Biochemist: The target is the bleomycin resistance protein from Rhodobacterales: MRLGRATPILRMFDEGKAREFYVDWLQFKVQFEHRFGANMPLYLGLVRDDLELHLSEHHGDTTPGTRVRLAVDGIHAFYDDIASRRYAFLRPGAPQKQEWGEWDLTLTDPFGNKLTFYENMQ

The starting nanobody, numbered sequentially along its chain, is: QVKLEESGGGLVQAGGSLRLSCAASGRTFRIRRMGWFRQTPGKERELVAAINWTDDDTHYADSVKGRFTISRDNAKSTVYLQMNSLKPEDTAVYYCAAQDYFEFKAYWGPGTQVTVSS

Computed backbone of the complex, before any changes:
């Protein structure tokens, strides 16, 4: 038996704002989406490279304002990539060196979720 | 997989009432919510009402608000649709549906006819 990777489910309150942040700016691709019926909550599956995240408008799927830590190989290149594109509501700061031996960069999405991208120093 | 079976359809006069039932069996722990859809010939299936499996949040089509009430009994894995003040426009095949929590899709029942006569 072997446990695998986690797929975080993050709270989403607005499809348009989610797509601007995750798809247009951060360049995730929509792997799938599902809505039970008209005006019902949306569920989005997002992927970029090996990273998979889900966004849910469903009340009971997750708690808003959570933090996830997301491993990156090449965090400075990642910063350069996202800094090269405009996002109307946030300008990212450069990765910060942490005393415990990592570089990290935290982005807050439109719903208060915190994405902490990190790379261990070796 | 989840299997759904509807009951309670039939013929009723305008202004009357019917109560539909939908029993779920199989892997019912997968159900996120259940609902009722309806379809008339030549039209797309439309959502009538839905209810969450773990709380009592409900959703209704504007055309049925105040007349229809959805409810559930988790112990029986069953959802109900109480249809009051029925109109001829409510005539349709009514389908029970369950949204799968893990596979992001819906399961469907075979449907039950509701006919409202003038």
């Amino acid at each position: 038996m072997r446990l695998g990777r986690a797929t975080p489910i993050l709270r989403m309150f607005d499809e348009g704002k989610a797509r601007e942040f995750y798809v247009d700016w951060l360049q995730f691709k929509v792997q799938f989406e599902h809505r039970f019926g008209a005006n019902m909550p949306l569920y989005l599956g997002l992927v970029r490279d090996d990273l998979e995240l889900h966004l849910s408008e469903h009340h009971g799927d997750t708690t808003p304002g959570t933090r996830v830590r997301l491993a990156v190989d090449g965090i400075h290149a990642f910063y350069d990539d996202i800094a090269s594109r405009r996002y109307a509501f946030l300008r990212p700061g450069a990765p910060q060196k942490q005393e415990w031996g990592e570089w990290d960069l935290t982005l807050t999405d439109p719903f208060g979720n915190k994405l902490t991208f990190y790379e261990n120093m070796q | 997989q989840v299997k759904l079976e509807e009951s309670g359809g039939g013929l009723v006069q305008a202004g009357g009432s019917l109560r539909l039932s939908c029993a779920a069996s199989g892997r019912t722990f997968r159900i996120r919510r259940m609902g009722w859809f309806r379809q008339t010939p030549g039209k797309e299936r439309e959502l009538v009402a839905a209810i969450n499996w773990t709380d009592d949040d409900t959703h209704y089509a504007d055309s049925v608000k105040g007349r229809f009430t959805i409810s559930r009994d988790n112990a029986k894995s069953t959802v109900y649709l109480q249809m009051n003040s029925l109109k001829p426009e409510d005539t349709a095949v009514y389908y029970c549906a369950a949204q799968d929590y893990f596979e992001f899709k819906a399961y469907w029942g075979p449907g039950t006819q509701v006919t409202v006569s003038s």

Structural biologist: All structures and binding effects here are computed rather than measured, with a model scoring each interface.

Biochemist: What does R32Y do in the binder's CDR1?

Structural biologist: Arg32 lies against target His58 and forms a salt bridge with target Asp61. The variant ranks worse than the start, so arginine stays. Tyrosine's contacts can't be predicted reliably, but losing the charge pair is a plausible cause.

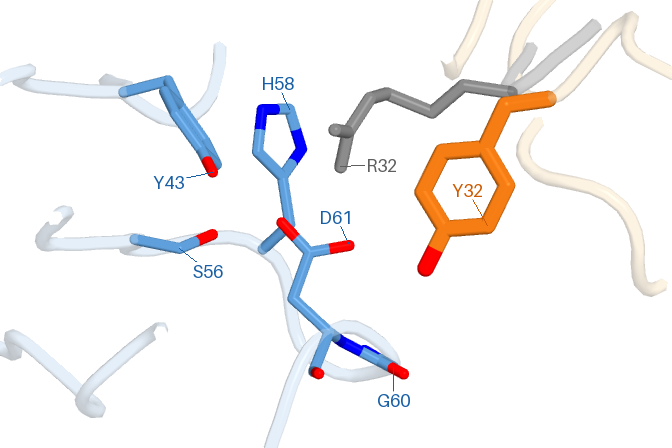
R32Y is overlaid on the earlier pose, with the old side chain gray, the new one orange and target residues, including His58 and Asp61, blue. Here and below, any dashes link polar atoms that lie close in one sampled model; the text counts only contacts that most of the models share.

Biochemist: And R33G, next door?

Structural biologist: Arg33 rests on target Phe36 and Met40 and hydrogen-bonds to target His58. Glycine is predicted to be deleterious and is dropped. No dependable pose emerges, but removing the side chain probably leaves that hydrophobic patch uncovered.

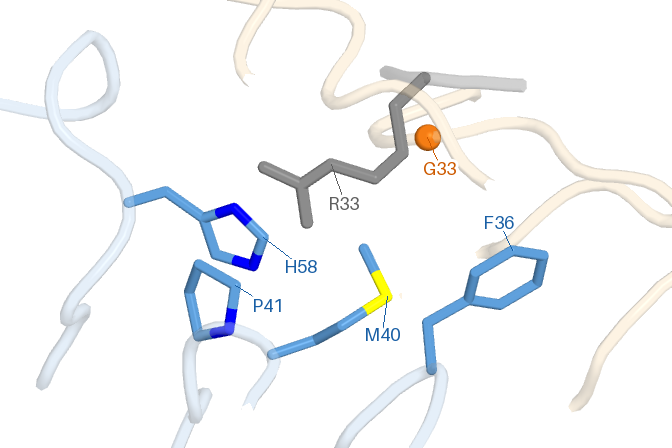
R33G is shown with target Phe36, Met40, Pro41 and His58.

Biochemist: What about A98G in CDR3?

Structural biologist: Ala98 only grazes target Phe36. The variant ranks about the same, so alanine stays. Glycine grazes the ring too, suggesting that the methyl group adds little.

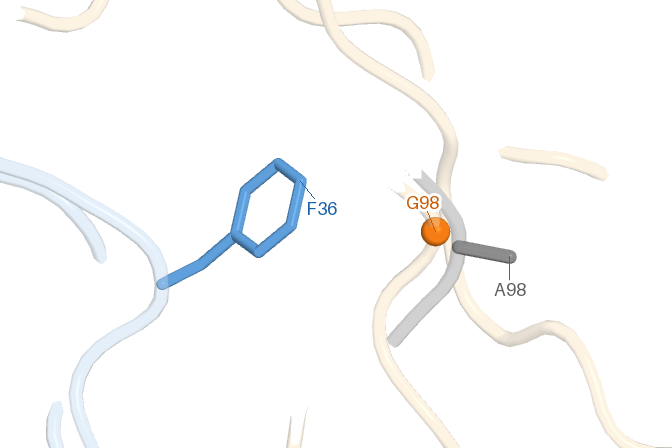
A98G appears beside target Phe36.

Biochemist: How does R33F+Q99E fare?

Structural biologist: Arg33 contacts target Phe36, Met40 and His58, while CDR3's Gln99 lies against target His34 and Phe36, hydrogen-bonding to the histidine. The pair ranks better and becomes the working design. Phe33 covers target Phe36, Met40, Pro41 and His58, and Glu99 keeps glutamine's contacts. An aromatic ring may suit this largely nonpolar patch, but neither change can be credited alone.

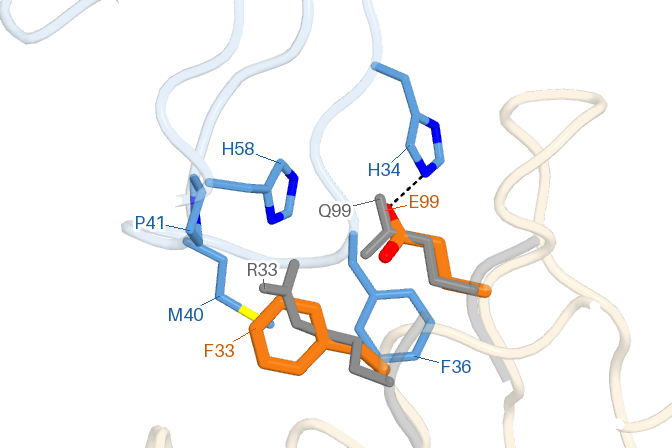
R33F+Q99E is shown with target His34, Phe36, Met40, Pro41 and His58.

Biochemist: What happens with F33N+Y101K?

Structural biologist: Phe33 covers that patch, and CDR3's Tyr101 brushes target Asp61. Together the changes are predicted to be neutral and aren't kept. Asn33 retains target Phe36 and Met40, which may be the contacts that count, while Lys101 finds no lasting partner.

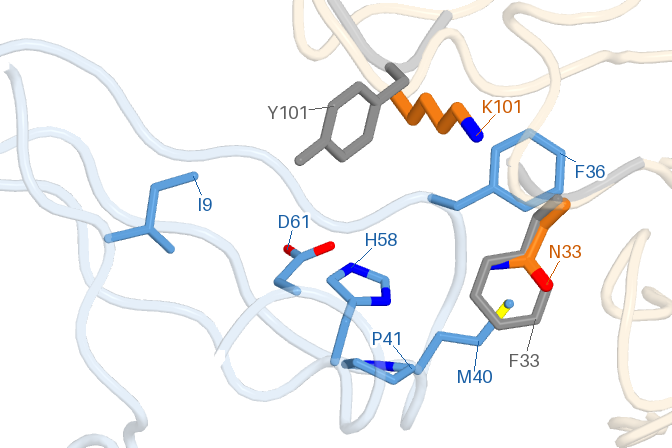
F33N+Y101K is shown with target residues including Phe36, Met40 and Asp61.

Biochemist: And R32N+G35L, both in CDR1?

Structural biologist: Arg32 hydrogen-bonds to target His58 and pairs with target Asp61; Gly35 just reaches target Phe36. This variant is far inferior by the score and is discarded. The model can't place it confidently. A lost salt bridge, crowding by leucine, or both could be responsible.

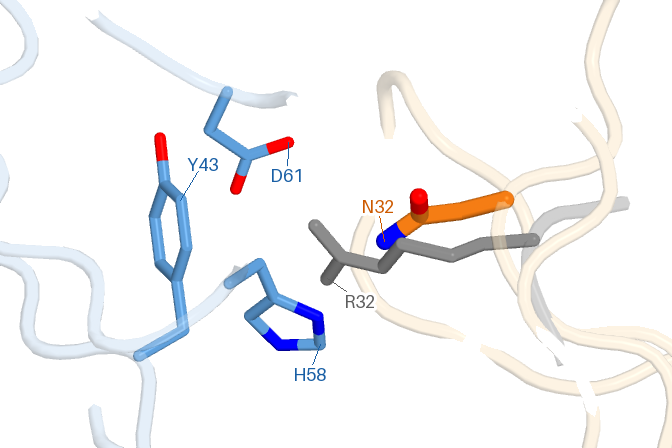
R32N appears with target Tyr43, His58 and Asp61.

Biochemist: What does D100G do in CDR3?

Structural biologist: Asp100 has no consistent contact with the target. The change is predicted to be beneficial and joins the working design. Gly100 has no such contact either, but binder Phe102 now meets target Ile9, Tyr43 and Asp61, while binder Ala106 eases off target Phe36. Glycine's flexibility, or removal of the charge, may let the loop settle differently.

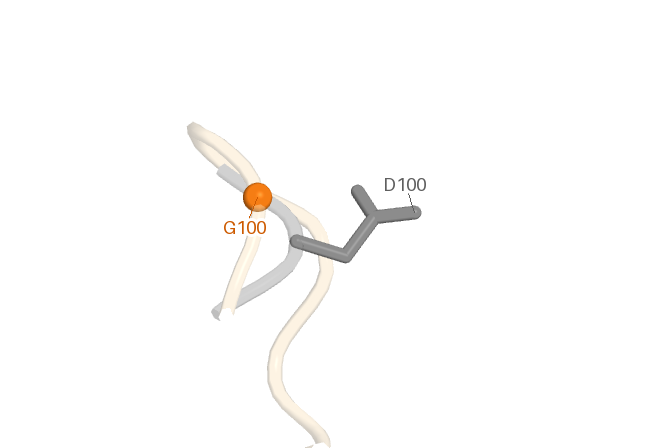
D100G is shown with no target residue near enough to draw.

Biochemist: And its neighbor, with Y101R?

Structural biologist: Tyr101 now lacks a steady target partner. The ranking is essentially unchanged, so tyrosine remains. Arg101 only skims target Asp61, apparently without forming a useful salt bridge.

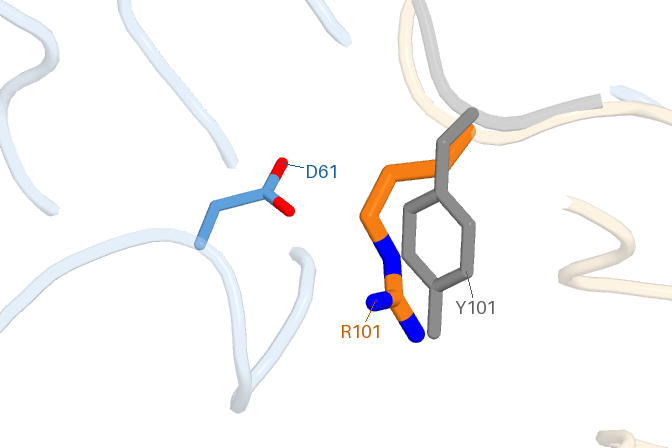
Y101R is shown beside target Asp61.

Biochemist: What about H59V in CDR2?

Structural biologist: The binder's His59 leans on target Met40. Valine is predicted to be neutral and isn't adopted. It loses that contact, and binder Leu47 and Phe104 lose their packing against target Gly37 and His34, respectively, while binder Ala106 regains target Phe36. The contact from binder His59 seems dispensable.

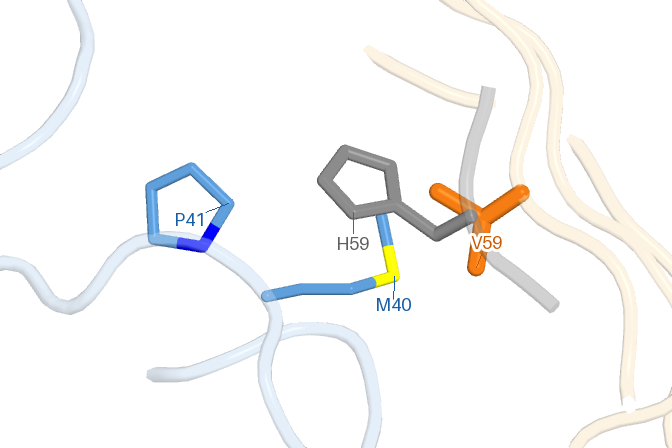
H59V appears with target Met40 and Pro41.

Biochemist: How does M34R+A97L compare?

Structural biologist: CDR1's Met34 has marginal contact with target Phe36, and CDR3's Ala97 sits against that ring. The variant ranks far worse and is set aside. Its pose is uncertain. Arginine might disrupt the nanobody's core, or leucine might crowd the ring, but the effects can't be separated.

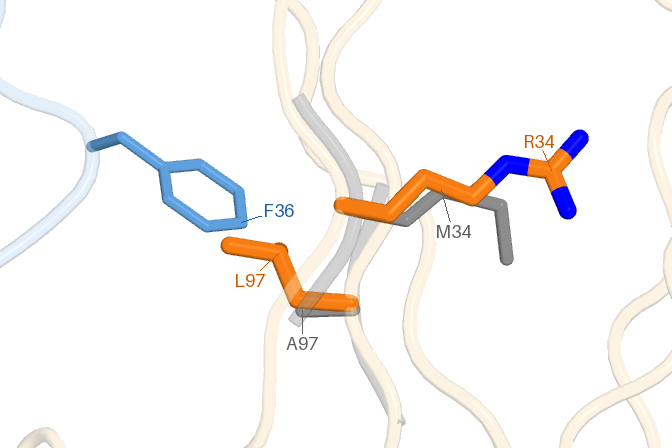
M34R+A97L is overlaid on the earlier pose beside target Phe36.

Biochemist: What does F33L give?

Structural biologist: In the working design, Phe33 contacts target Phe36, Met40 and His58. Leucine ranks about level, so phenylalanine stays. Leu33 keeps Phe36 and Met40, and binder Ala106 returns to target Phe36. Covering this patch apparently doesn't require a ring.

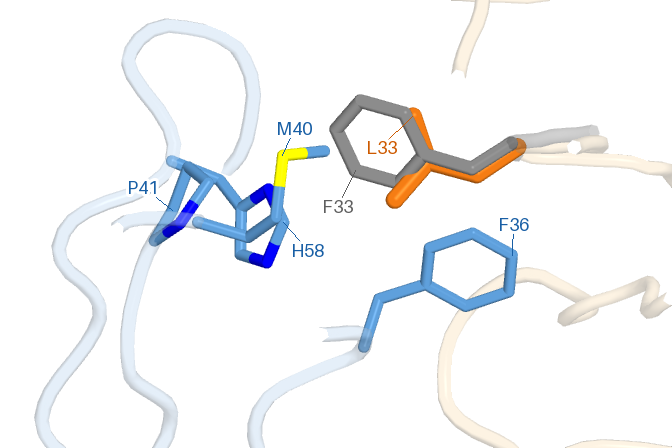
F33L is shown with target Phe36, Met40, Pro41 and His58.

Biochemist: And A97G?

Structural biologist: Ala97 puts its methyl against target Phe36. The variant is equivalent by the score and isn't retained. Gly97 hardly reaches the ring, and binder Phe104 loses its packing against target His34. Binder Ala106 settles onto target Phe36, perhaps compensating.

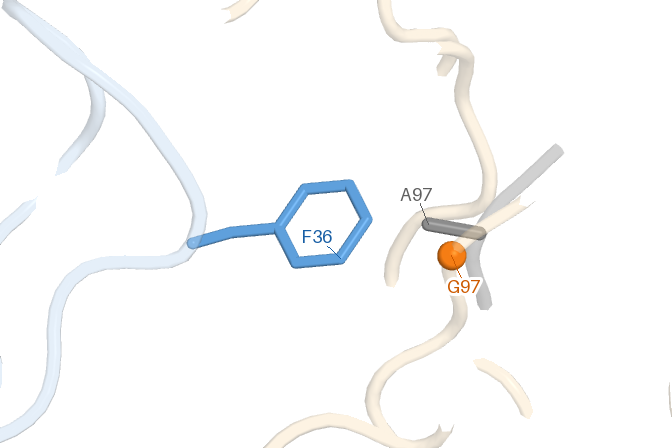
A97G appears beside target Phe36.

Biochemist: What about A98I?

Structural biologist: Ala98 has only glancing contact with target Phe36. The change is predicted to be neutral and is left out. Ile98 touches the ring just as lightly, although binder Phe33 gains target Pro41. The extra bulk probably points away from the interface.

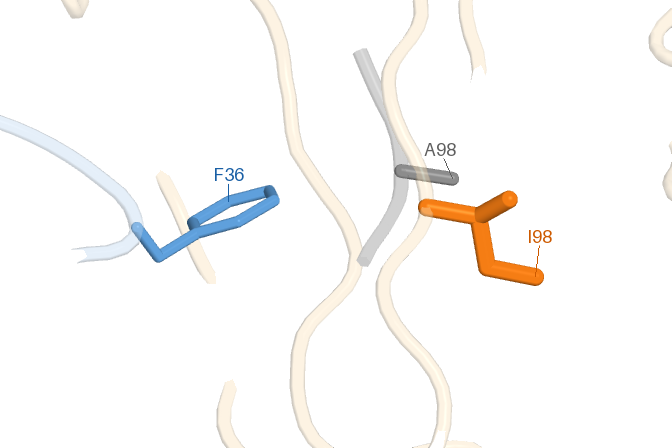
A98I is shown with target Phe36.

Biochemist: How does F33Y do?

Structural biologist: Phe33 rests against target Phe36, Met40 and His58. Tyrosine ranks much the same, leaving the working design as it is. It contacts the same residues, so its hydroxyl seems to add little.

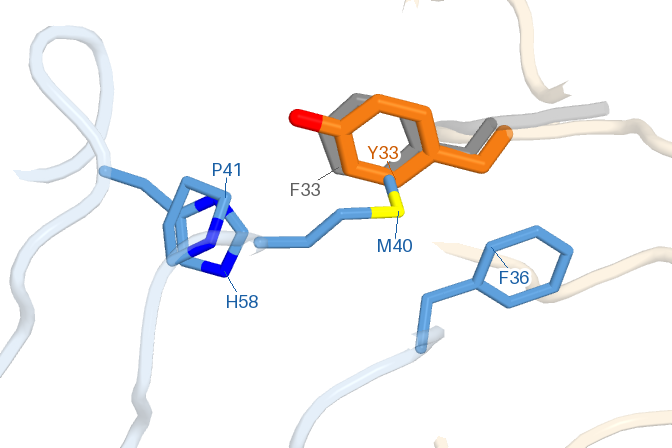
F33Y appears with target Phe36, Met40, Pro41 and His58.

Biochemist: And A106N in CDR3?

Structural biologist: Ala106 only brushes target Phe36. This variant is superior by the score and becomes the working design. Asn106 lies against that residue and hydrogen-bonds to its backbone and to target His34. Meanwhile, binder Glu99 loses its hydrogen bond to that histidine, and binder Phe102 leaves target Asp61. An amide can both donate and accept hydrogen bonds, and its new contacts probably outweigh those losses.

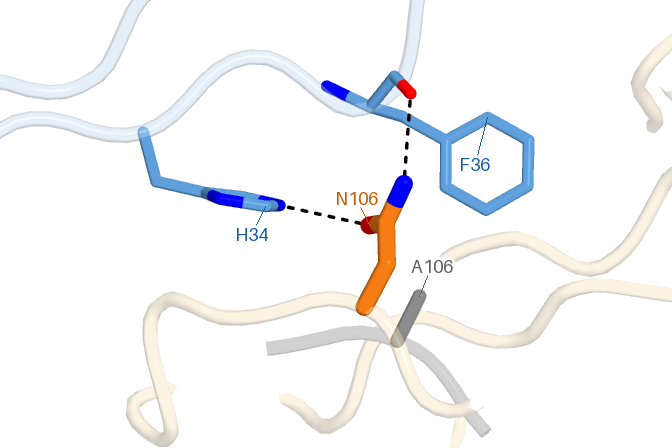
A106N is shown with target His34 and Phe36.

Biochemist: What happens with D55N+A98P?

Structural biologist: CDR2's Asp55 hydrogen-bonds to the target's His59, and binder Ala98 grazes target Phe36. The pair is predicted to be strongly deleterious and is dropped. The binder takes a different pose, with neither new residue in steady contact. Proline may distort the base of CDR3, or aspartate's charge may matter; either could contribute.

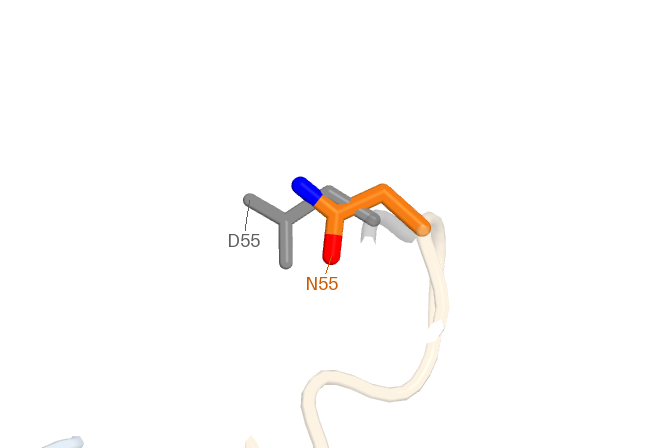
D55N is shown with the binders superimposed and no target residue near enough to draw.

Biochemist: What about D57S+F102L?

Structural biologist: CDR2's Asp57 has no stable target contact, while CDR3's Phe102 lies against target Ile9 and Tyr43. The variant ranks about the same and isn't carried forward. Ser57 also lacks a partner, and Leu102 keeps only Tyr43, suggesting that the contact with target Ile9 is expendable.

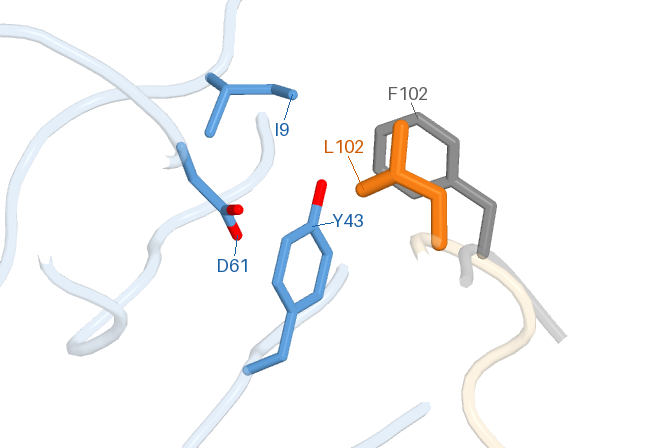
F102L appears with target Ile9, Tyr43 and Asp61.

Biochemist: And G35P?

Structural biologist: Gly35 lightly touches target Phe36. Proline ranks far worse, so glycine stays. There is no trustworthy pose to supply an explanation from contacts, though proline's rigid backbone and missing amide hydrogen could disturb the nanobody's strand.

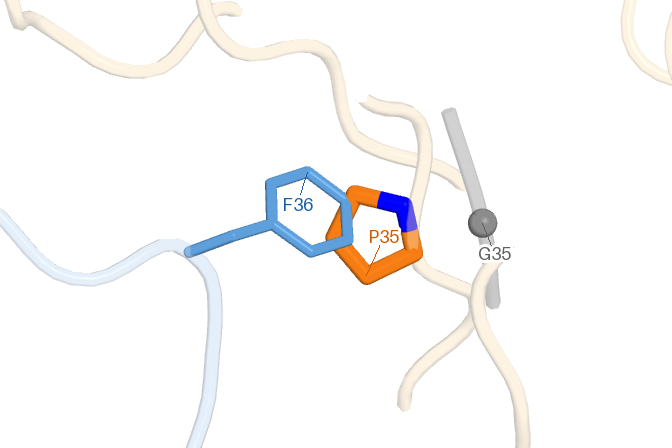
G35P is overlaid on the earlier pose beside target Phe36.

Biochemist: Which design is best overall?

Structural biologist: The one carrying R33F+Q99E+D100G+A106N ranks far better than the start, with moderate confidence in its predicted interface: QVKLEESGGGLVQAGGSLRLSCAASGRTFRIRFMGWFRQTPGKERELVAAINWTDDDTHYADSVKGRFTISRDNAKSTVYLQMNSLKPEDTAVYYCAAEGYFEFKNYWGPGTQVTVSS

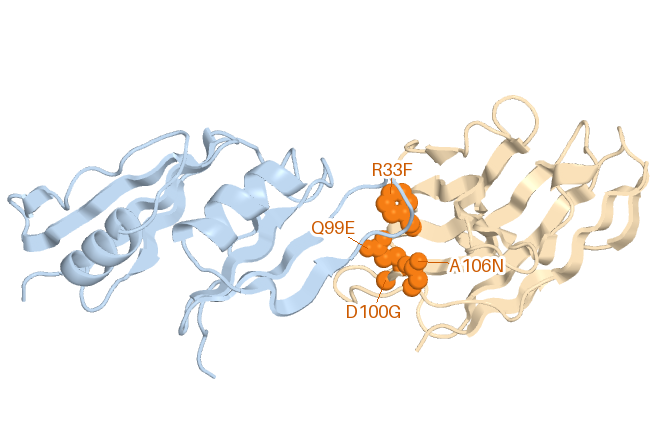
The whole complex shows the target in pale blue and the binder in pale orange, with side chains that differ from the start as orange spheres.

Biochemist: So what does this target want from a binder?

Structural biologist: The predictions favor covering target Phe36 and Met40, here with binder Phe33, Phe37, Leu47, Ala50 and Ala97. Position 33 seems to need a side chain that reaches both: phenylalanine, leucine and tyrosine rank alike, and asparagine is tolerated alongside Y101K. At 97, alanine or glycine serves.

Around that patch, they favor polar partners: binder Arg32 for target Asp61, Asn106 for target His34 and the Phe36 backbone, and possibly Asp55 for target His59. Binder Glu99 lies against target His34 and Phe36, though its own contribution is unresolved. Glycine is preferred to aspartate at 100, perhaps because it helps binder Phe102 join Phe104 against target Tyr43.

They argue against tyrosine at binder position 32, glycine at 33 and proline at 35. Asparagine at 32 or 55, arginine at 34, leucine at 35 or 97 and proline at 98 are also suspect, although that evidence comes only from paired changes.